# Nanobody mutants against a nitrobindin-like protein

The surface covered by the binder consisted mostly of β-strands, together with neighbouring loops and a small helical segment, on the ferric nitrobindin-like protein of Kineococcus radiotolerans. All structures and outcomes came from computation, not from an assay.

Target sequence: MALPLRTDTPLTLVPLSWLLGRWEGAGVLGHPARGDSDTRFGQVVEFGHDGRDFLTYTSTTWALDEDGSTTEPLDVETGYWRPQPVDLDTPAPAEGPRPVELEVLLAHPTGVVEVLVGTARGPRIDLSSDVVARTATAHEYTAGNRMYGMVEGDLLWALDVALEGHPLRSYASARLKRVS

Starting nanobody: EVQLVESGGGVVQPGGSLRLSCAASGFTFSIDFMYWYRQAAGIERELIASIFFDGLTNYVDSVKGRFTISRDNSENTMYLQMNSLRAEDTGLYYCTAKGFDSDAGVDGFIYQYWGQGTLVTVSS

A model of the two together, with the target as the first chain:
């Protein structure tokens, strides 16, 4: 059986339950300081849980050529998404979904671990780097902003980064379809 | 045949306002992400604002509270309302858009397009 067994979703995870499962699709990444050459990539993302109050998260990307064929591996990241409990004694907002505070812990094989903080509001998530730790050999990454959302059943995300010596810029974005 | 055309640039006094437009035409796919960049003389382009198909927005700190990005999906047009303009806002403003062919699955085509830019000059 390749698919995990379903479990009851803890109350704390319910605001993020729309993320659960496997997502596959494509995106684009680029670095404007190196000219106009953009890389197209394919991606698989998985969110899961084991009944505790965090999601497991993995993302794998690979480069695509002009015909859409895989050319080489690109990146992997993994971590945990930790929504904070909702205080039900606080009244719901008059408009829009109740915001949920969110902490995300990521590990990158480039020698970086990072803590992101932000909020989820229904199927919309904004995250910003709070702490970035790098090994002596890590590539130079200092901060990023991430947006996640659902449009027509698809998962969209965008990553904007400030690399050392360069202003904030759009780095990568993708649109993924749920496959499980 | 895809085109992005910026308009609305001009000369304004410090503290003034301008509204930029970016009209997209020739798309046969959804436009999932739209962005404004600016480029001052001798400096690389910088992202200043972004907007998703569903209206989710993001801004760099230097423009938060002064600039507002919006989009009209029925007209495939994005706007940038710029208030309280400062001399450092002078530059060439570009729009860019990313569209995805969602029907092609994992191997779908991703298209990114740039406009030619519109010049904003805040007099000093």
């Amino acid at each position: 059986m390749a698919l995990p067994l379903r479990t009851d979703t803890p109350l704390t995870l319910v605001p993020l339950s729309w993320l659960l499962g496997r997502w596959e699709g494509a995106g684009v990444l680029g670095h404007p300081a190196r000219g106009d050459s953009d890389t197209r990539f394919g991606q698989v993302v998985e969110f899961g849980h084991d009944g505790r109050d965090f999601l497991t998260y993995t993302s794998t990307t690979w480069a695509l050529d002009e015909d859409g064929s895989t050319t080489e591996p690109l990146d992997v990241e993994t971590g945990y998404w930790r929504p904070q409990p909702v205080d039900l004694d606080t009244p719901a907002p008059a408009e829009g979904p109740r915001p949920v505070e969110l902490e995300v812990l990521l590990a990158h094989p480039t020698g970086v671990v990072e803590v992101l903080v932000g909020t989820a509001r229904g199927p919309r998530i904004d995250l910003s780097s709070d702490v970035v730790a790098r090994t002596a050999t890590a590539h130079e990454y200092t901060a990023g902003n991430r947006m996640y959302g659902m449009v027509e059943g698809d998962l969209l995300w965008a990553l904007d980064v400030a690399l050392e010596g360069h202003p904030l810029r759009s780095y990568a974005s993708a649109r993924l379809k749920r496959v499980s | 045949e895809v085109q992005l055309v910026e308009s609305g640039g001009g000369v304004v006094q410090p503290g003034g306002s301008l509204r930029l437009s970016c009209a997209a035409s020739g798309f046969t796919f959804s436009i999932d992400f739209m962005y404004w960049y600016r480029q001052a003389a001798g400096i690389e382009r910088e992202l200043i604002a972004s907007i998703f198909f569903d209206g989710l927005t993001n801004y760099v700190d230097s423009v938060k509270g002064r600039f507002t990005i919006s989009r009209d999906n029925s007209e495939n047009t994005m706007y940038l309302q710029m208030n309280s303009l400062r001399a450092e806002d002078t530059g060439l403003y570009y729009c860019t858009a990313k569209g995805f062919d969602s029907d092609a699955g994992v191997d779908g085509f991703i298209y990114q397009y740039w406009g030619q830019g519109t010049l904003v000059t805040v007099s000093s």

Residues were numbered sequentially along each chain, not by an antibody scheme, and belong to the binder unless marked as the target's. Each mutant was compared with the parent, the best design up to that point.

(1) The binder was changed by V106->P + Q112->N in CDR3, with no net effect on predicted binding. The starting design had no reliable pose for comparison. In the mutant, N112 lay against target V28 and D38 and hydrogen-bonded to the latter, while P106 found no stable partner. The parent was kept.

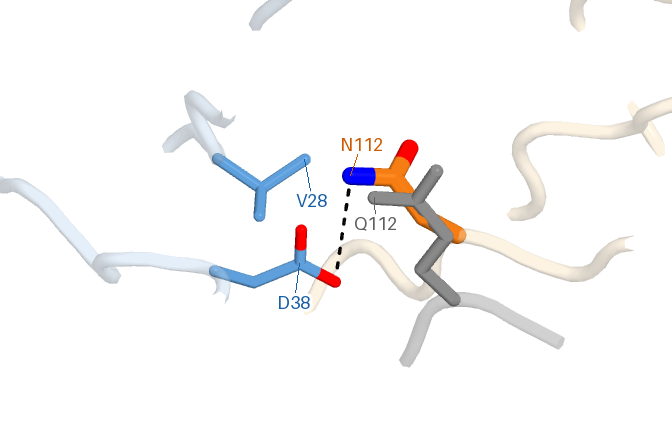
Q112->N beside target V28 and D38, with the old side chain gray, the new one orange and target residues blue. Throughout, dashed lines are the polar contacts of just the one model drawn; the text counts only contacts that most of the models share.

(2) As modelled, D32->Y + G55->E + N58->L was a loss for binding. The changes made position 32 in CDR1 aromatic and added an acid and a hydrophobic side chain to CDR2. Neither design could be placed with confidence, so contacts offered no explanation.

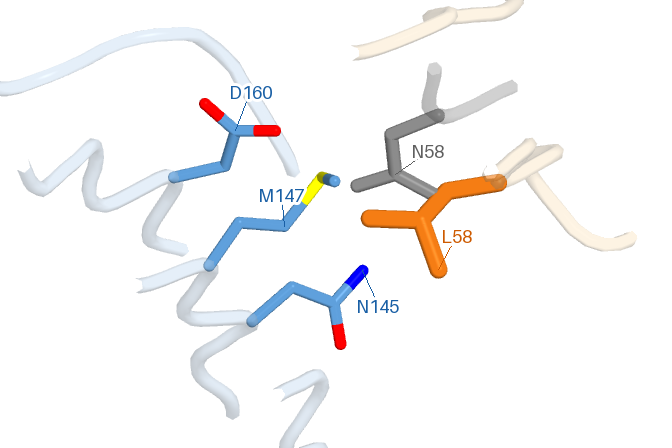
N58->L with target N145, M147 and D160.

(3) T57->W + K98->D + G108->T was expected to weaken binding. It added bulk to CDR2, and in CDR3 it reversed a charge and removed a flexible glycine. The pose remained uncertain, and no single change could be blamed.

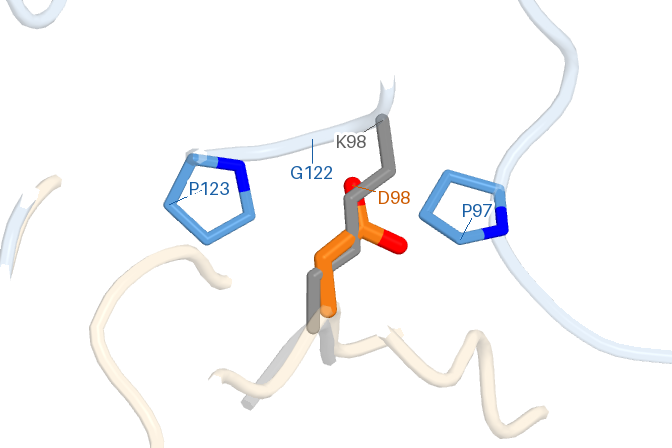
K98->D with target P97, G122 and P123, the old binder overlaid on the new pose.

(4) The predicted outcome of D32->Y + F33->H + F109->K was no real change in binding. An acid in CDR1 became aromatic, and phenylalanines in CDR1 and CDR3 gave way to more polar residues, but no defined binding mode emerged.

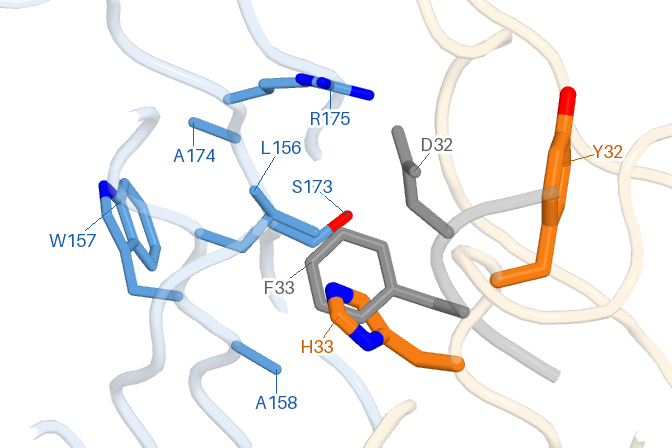
F33->H and D32->Y with target L156, W157, A158 and R175.

(5) Computed binding after L56->H + S102->Y was, tentatively, reduced. These changes put polar rings into CDR2 and CDR3, but their contacts could not be assigned reliably. The starting design remained the parent.

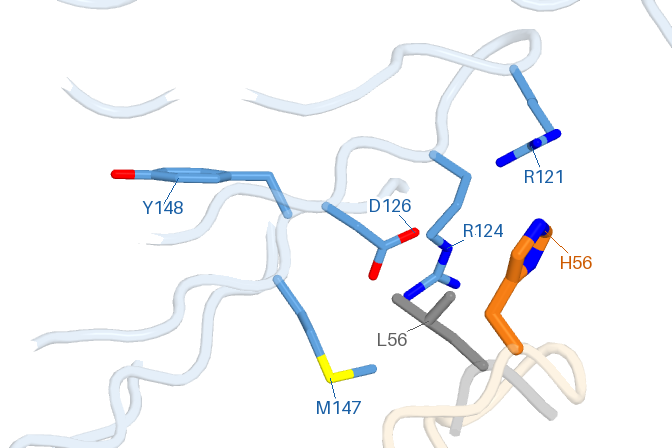
L56->H with target R124, D126 and M147.

(6) The binder was changed by L56->S + I110->V, and predicted binding was enhanced. A defined pose appeared, in which S56 of CDR2 hydrogen-bonded to target R124. V110 of CDR3 rested on the target strand at A26, G27 and V28 and made a backbone hydrogen bond to target R40. A hydroxyl plausibly suited the arginine, and a compact hydrophobic group the small strand residues, although their contributions were not separated. This mutant became the parent.

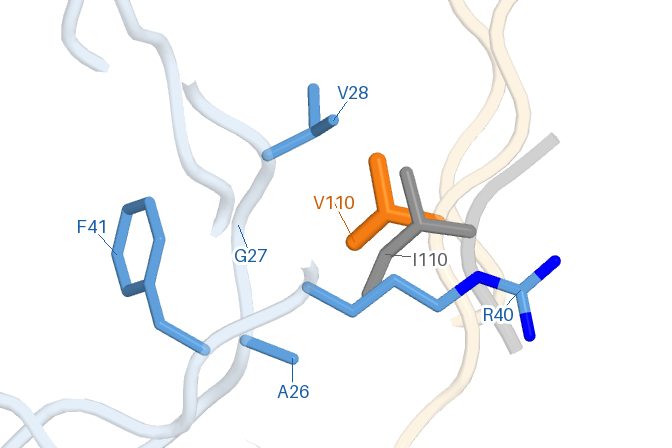
I110->V with target A26, G27, V28 and R40.

(7) In the prediction, F53->V + F100->L amounted to a loss for binding. F53 in CDR2 had covered target M147, G149, V151 and L156, whereas valine reached only V151. In CDR3, L100 retained target A174 and R175 but exchanged S173 for G27, and CDR1 contacts shifted too. Poorer coverage of the hydrophobic patch was a likely cause, though either lost ring could have mattered.

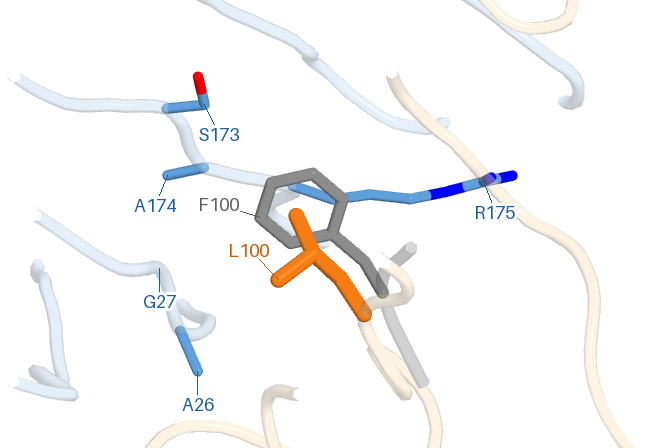
F100->L with target G27, S173, A174 and R175.

(8) S56->D + D107->S + V110->S was expected to weaken binding. D56 formed a salt bridge with target R124, and the S107 backbone hydrogen-bonded to target R40. S110 bonded to the backbone of target G27 but gave up valine's contacts with target A26, V28 and R40, while F53 left most of its patch. The new polar contacts apparently did not repay the lost nonpolar packing.

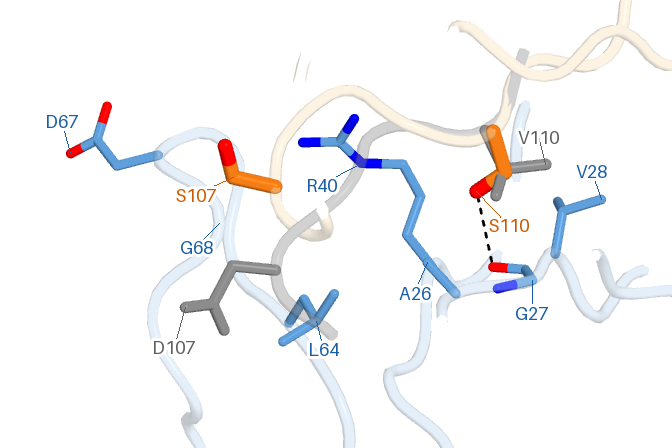
V110->S and D107->S with target G27, V28, R40 and G68.

(9) The modelled outcome of F52->Y + N58->R + D107->Y was a large gain in binding. In CDR3, D107 had only grazed target L64, whereas Y107 lay across target G25, G42 and W62. Strand glycines lack side chains and may have left a flat space for the ring. In CDR2, previously unengaged position 58 gained a salt bridge to target D126 and contact with target N145, while position 52 stayed on target M147. Credit belonged to the set, and all three changes were carried forward.

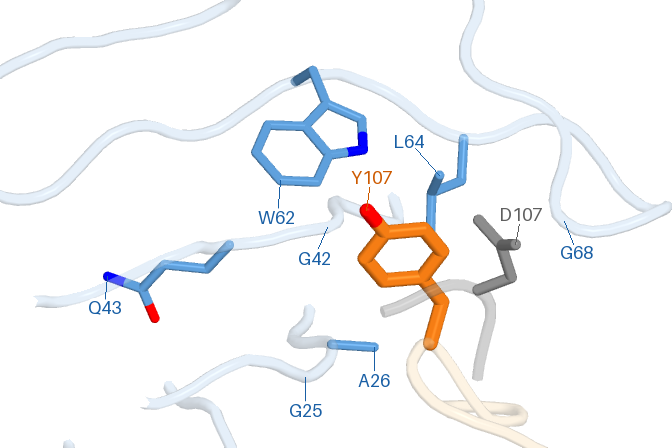
D107->Y with target G25, G42, W62 and L64.

(10) Predicted binding after S30->K + G99->S + Q112->K was, tentatively, unchanged. K112 added a salt bridge to the existing contact with target D38, but position 30 in CDR1 lost its hydrogen bond to target R175, and S99 had no lasting partner. Salt bridges from E44 to target R169 and from R58 to target D126 also disappeared. Gains and losses may have cancelled, and the parent was retained.

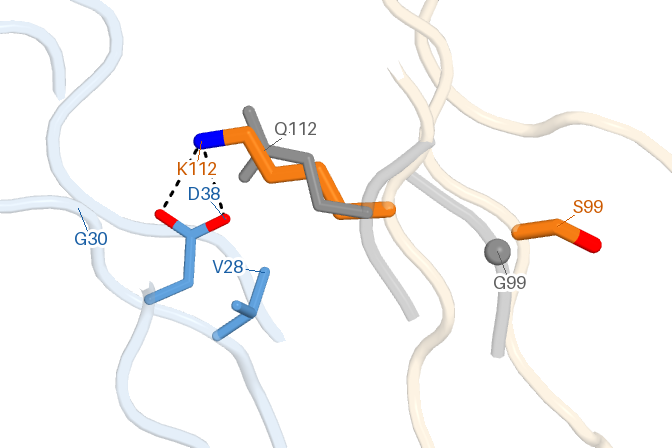
Q112->K and G99->S with target V28, G30 and D38.

(11) The binder was changed by S30->K + Y52->F + A104->G, which impaired computed binding. K30 traded the hydrogen bond with target R175 for a salt bridge with target E152. F52 still touched target M147, and position 104 remained unengaged. Elsewhere, R58 came close to the like-charged target R124. That repulsion, the missing hydroxyls or a looser CDR3 could each have contributed.

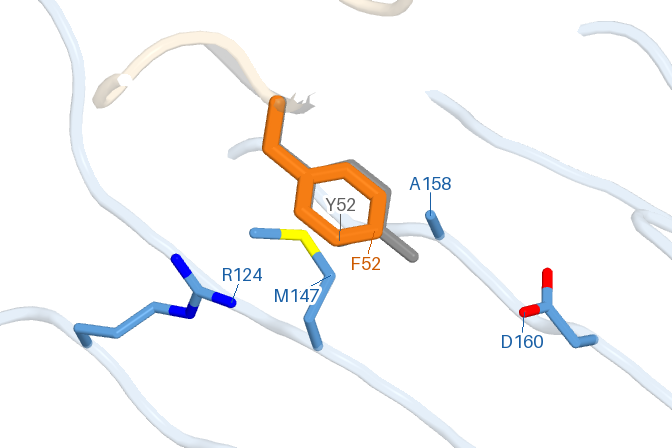
Y52->F with target R124, M147, A158 and D160.

(12) As modelled, G99->S + F109->D + Q112->K was a gain for binding. F109 had merely brushed target R40 and E66, whereas D109 formed a salt bridge with that arginine, and K112 paired with target D38. S99 still made no stable contact. Nearby, S102 and D103 engaged target K177, and Y107 gained a main-chain hydrogen bond with target A26. Comparison with mutant 10 suggested a benefit from D109, from keeping S30, or from both. This mutant became the parent.

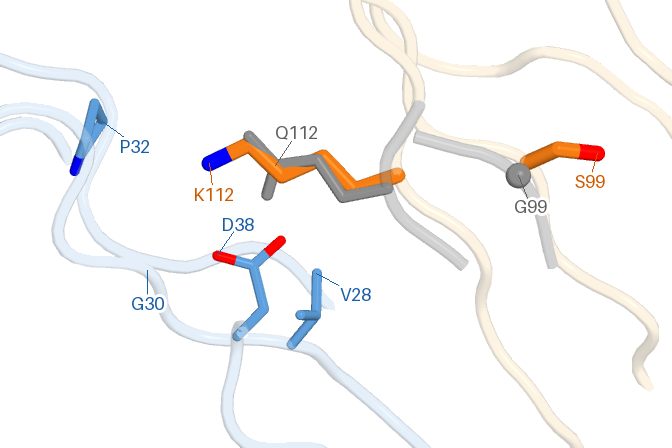
Q112->K and G99->S with target V28, G30, P32 and D38.

(13) G55->D + K98->T + A104->G was expected to leave binding as it was. In CDR3, the long K98 had lain on target V28 and hydrogen-bonded to target S170 and S173, while threonine scarcely reached that surface. Positions 55 and 104 stayed unengaged. New contacts from L47 to target D160 and from R58 to target S128 may have compensated. The changes were not kept.

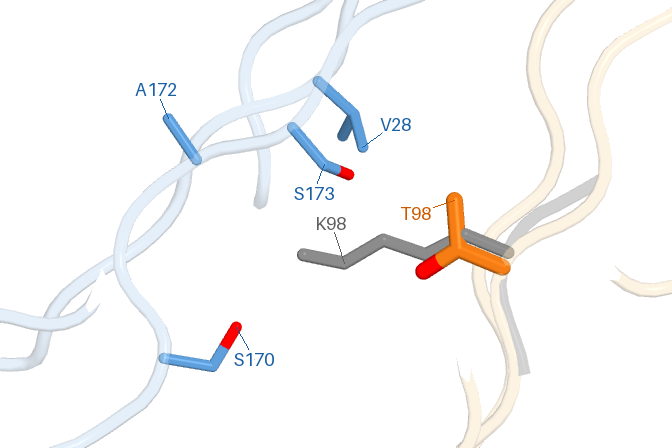
K98->T with target V28, S170, A172 and S173.

(14) The predicted outcome of S56->L + Y107->D + D109->S was a large loss of binding. L56 touched target R124 without serine's hydrogen bond. D107 lost the tyrosine's packing and backbone bond and only skimmed target G68, while S109 held target R40 by a hydrogen bond in place of a salt bridge. Eroding these sites together probably explained the size of the loss.

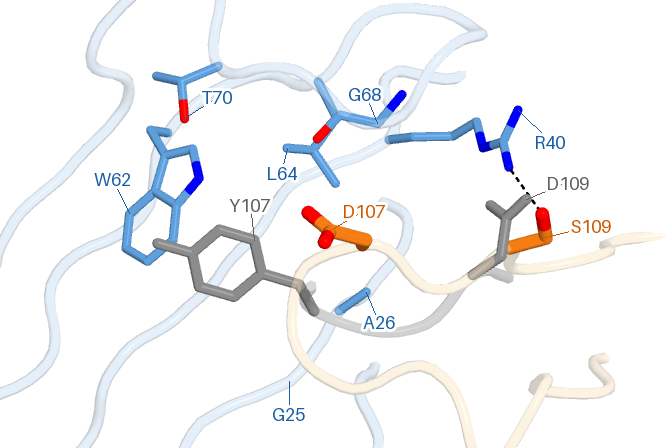
Y107->D and D109->S with target G25, A26, R40, W62 and G68.

(15) Computed binding after Y52->F + D54->K was sharply reduced. In CDR2, D54 had formed a salt bridge with target R124, whereas K54 brought a like charge and bonded to it only through the backbone. F52 spread from target M147 onto G149, V151 and L156, while F53 lost part of that patch. Charge reversal was a plausible cause, but Y52->F also occurred in unfavourable mutant 11 and could not be excluded.

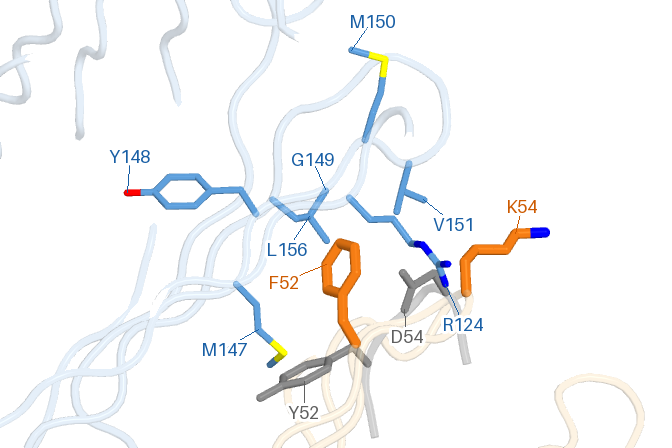
Y52->F and D54->K with target R124, M147, G149, V151 and L156.

The best design overall was mutant 12, which carried F52->Y + L56->S + N58->R + G99->S + D107->Y + F109->D + I110->V + Q112->K. It was predicted to bind far better than the start, with moderate confidence in its interface.

Final sequence: EVQLVESGGGVVQPGGSLRLSCAASGFTFSIDFMYWYRQAAGIERELIASIYFDGSTRYVDSVKGRFTISRDNSENTMYLQMNSLRAEDTGLYYCTAKSFDSDAGVYGDVYKYWGQGTLVTVSS

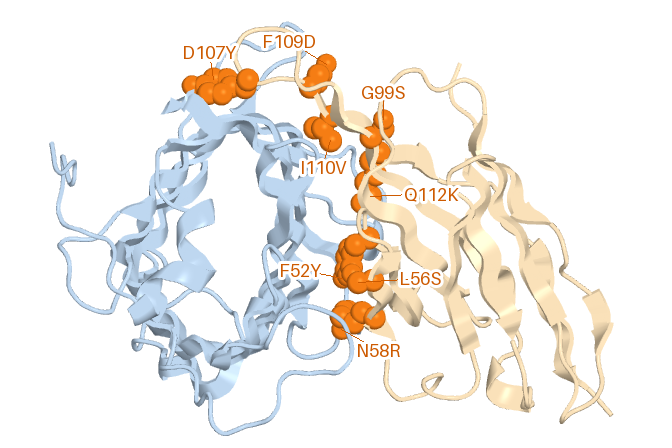
The final complex, with the target pale blue, the binder pale orange and side chains differing from the start as orange spheres.

The predictions favoured aromatic and nonpolar side chains over the target's strands: F53 on the patch around target M147 and V151, Y107 over target G25, G42 and W62, and V110 on target G27 and V28. F33 and F100 added rings at target L156 and A174, respectively, and framework residues E44, E46 and L47 met the target's H166–R169 loop.

Around this packing, they favoured complementary polar groups. D32, D54, D103 and D109 paired with target R175, R124, K177 and R40, respectively. K112 paired with target D38, and R58, in the final model, with target D160. Serines at 30 and 56 hydrogen-bonded to target arginines. Although no change was tested alone, the predictions argued against shrinking the rings at 53, 100 and 107, making 110 polar, removing the Y52 hydroxyl, or placing a positive charge at 54 beside target R124.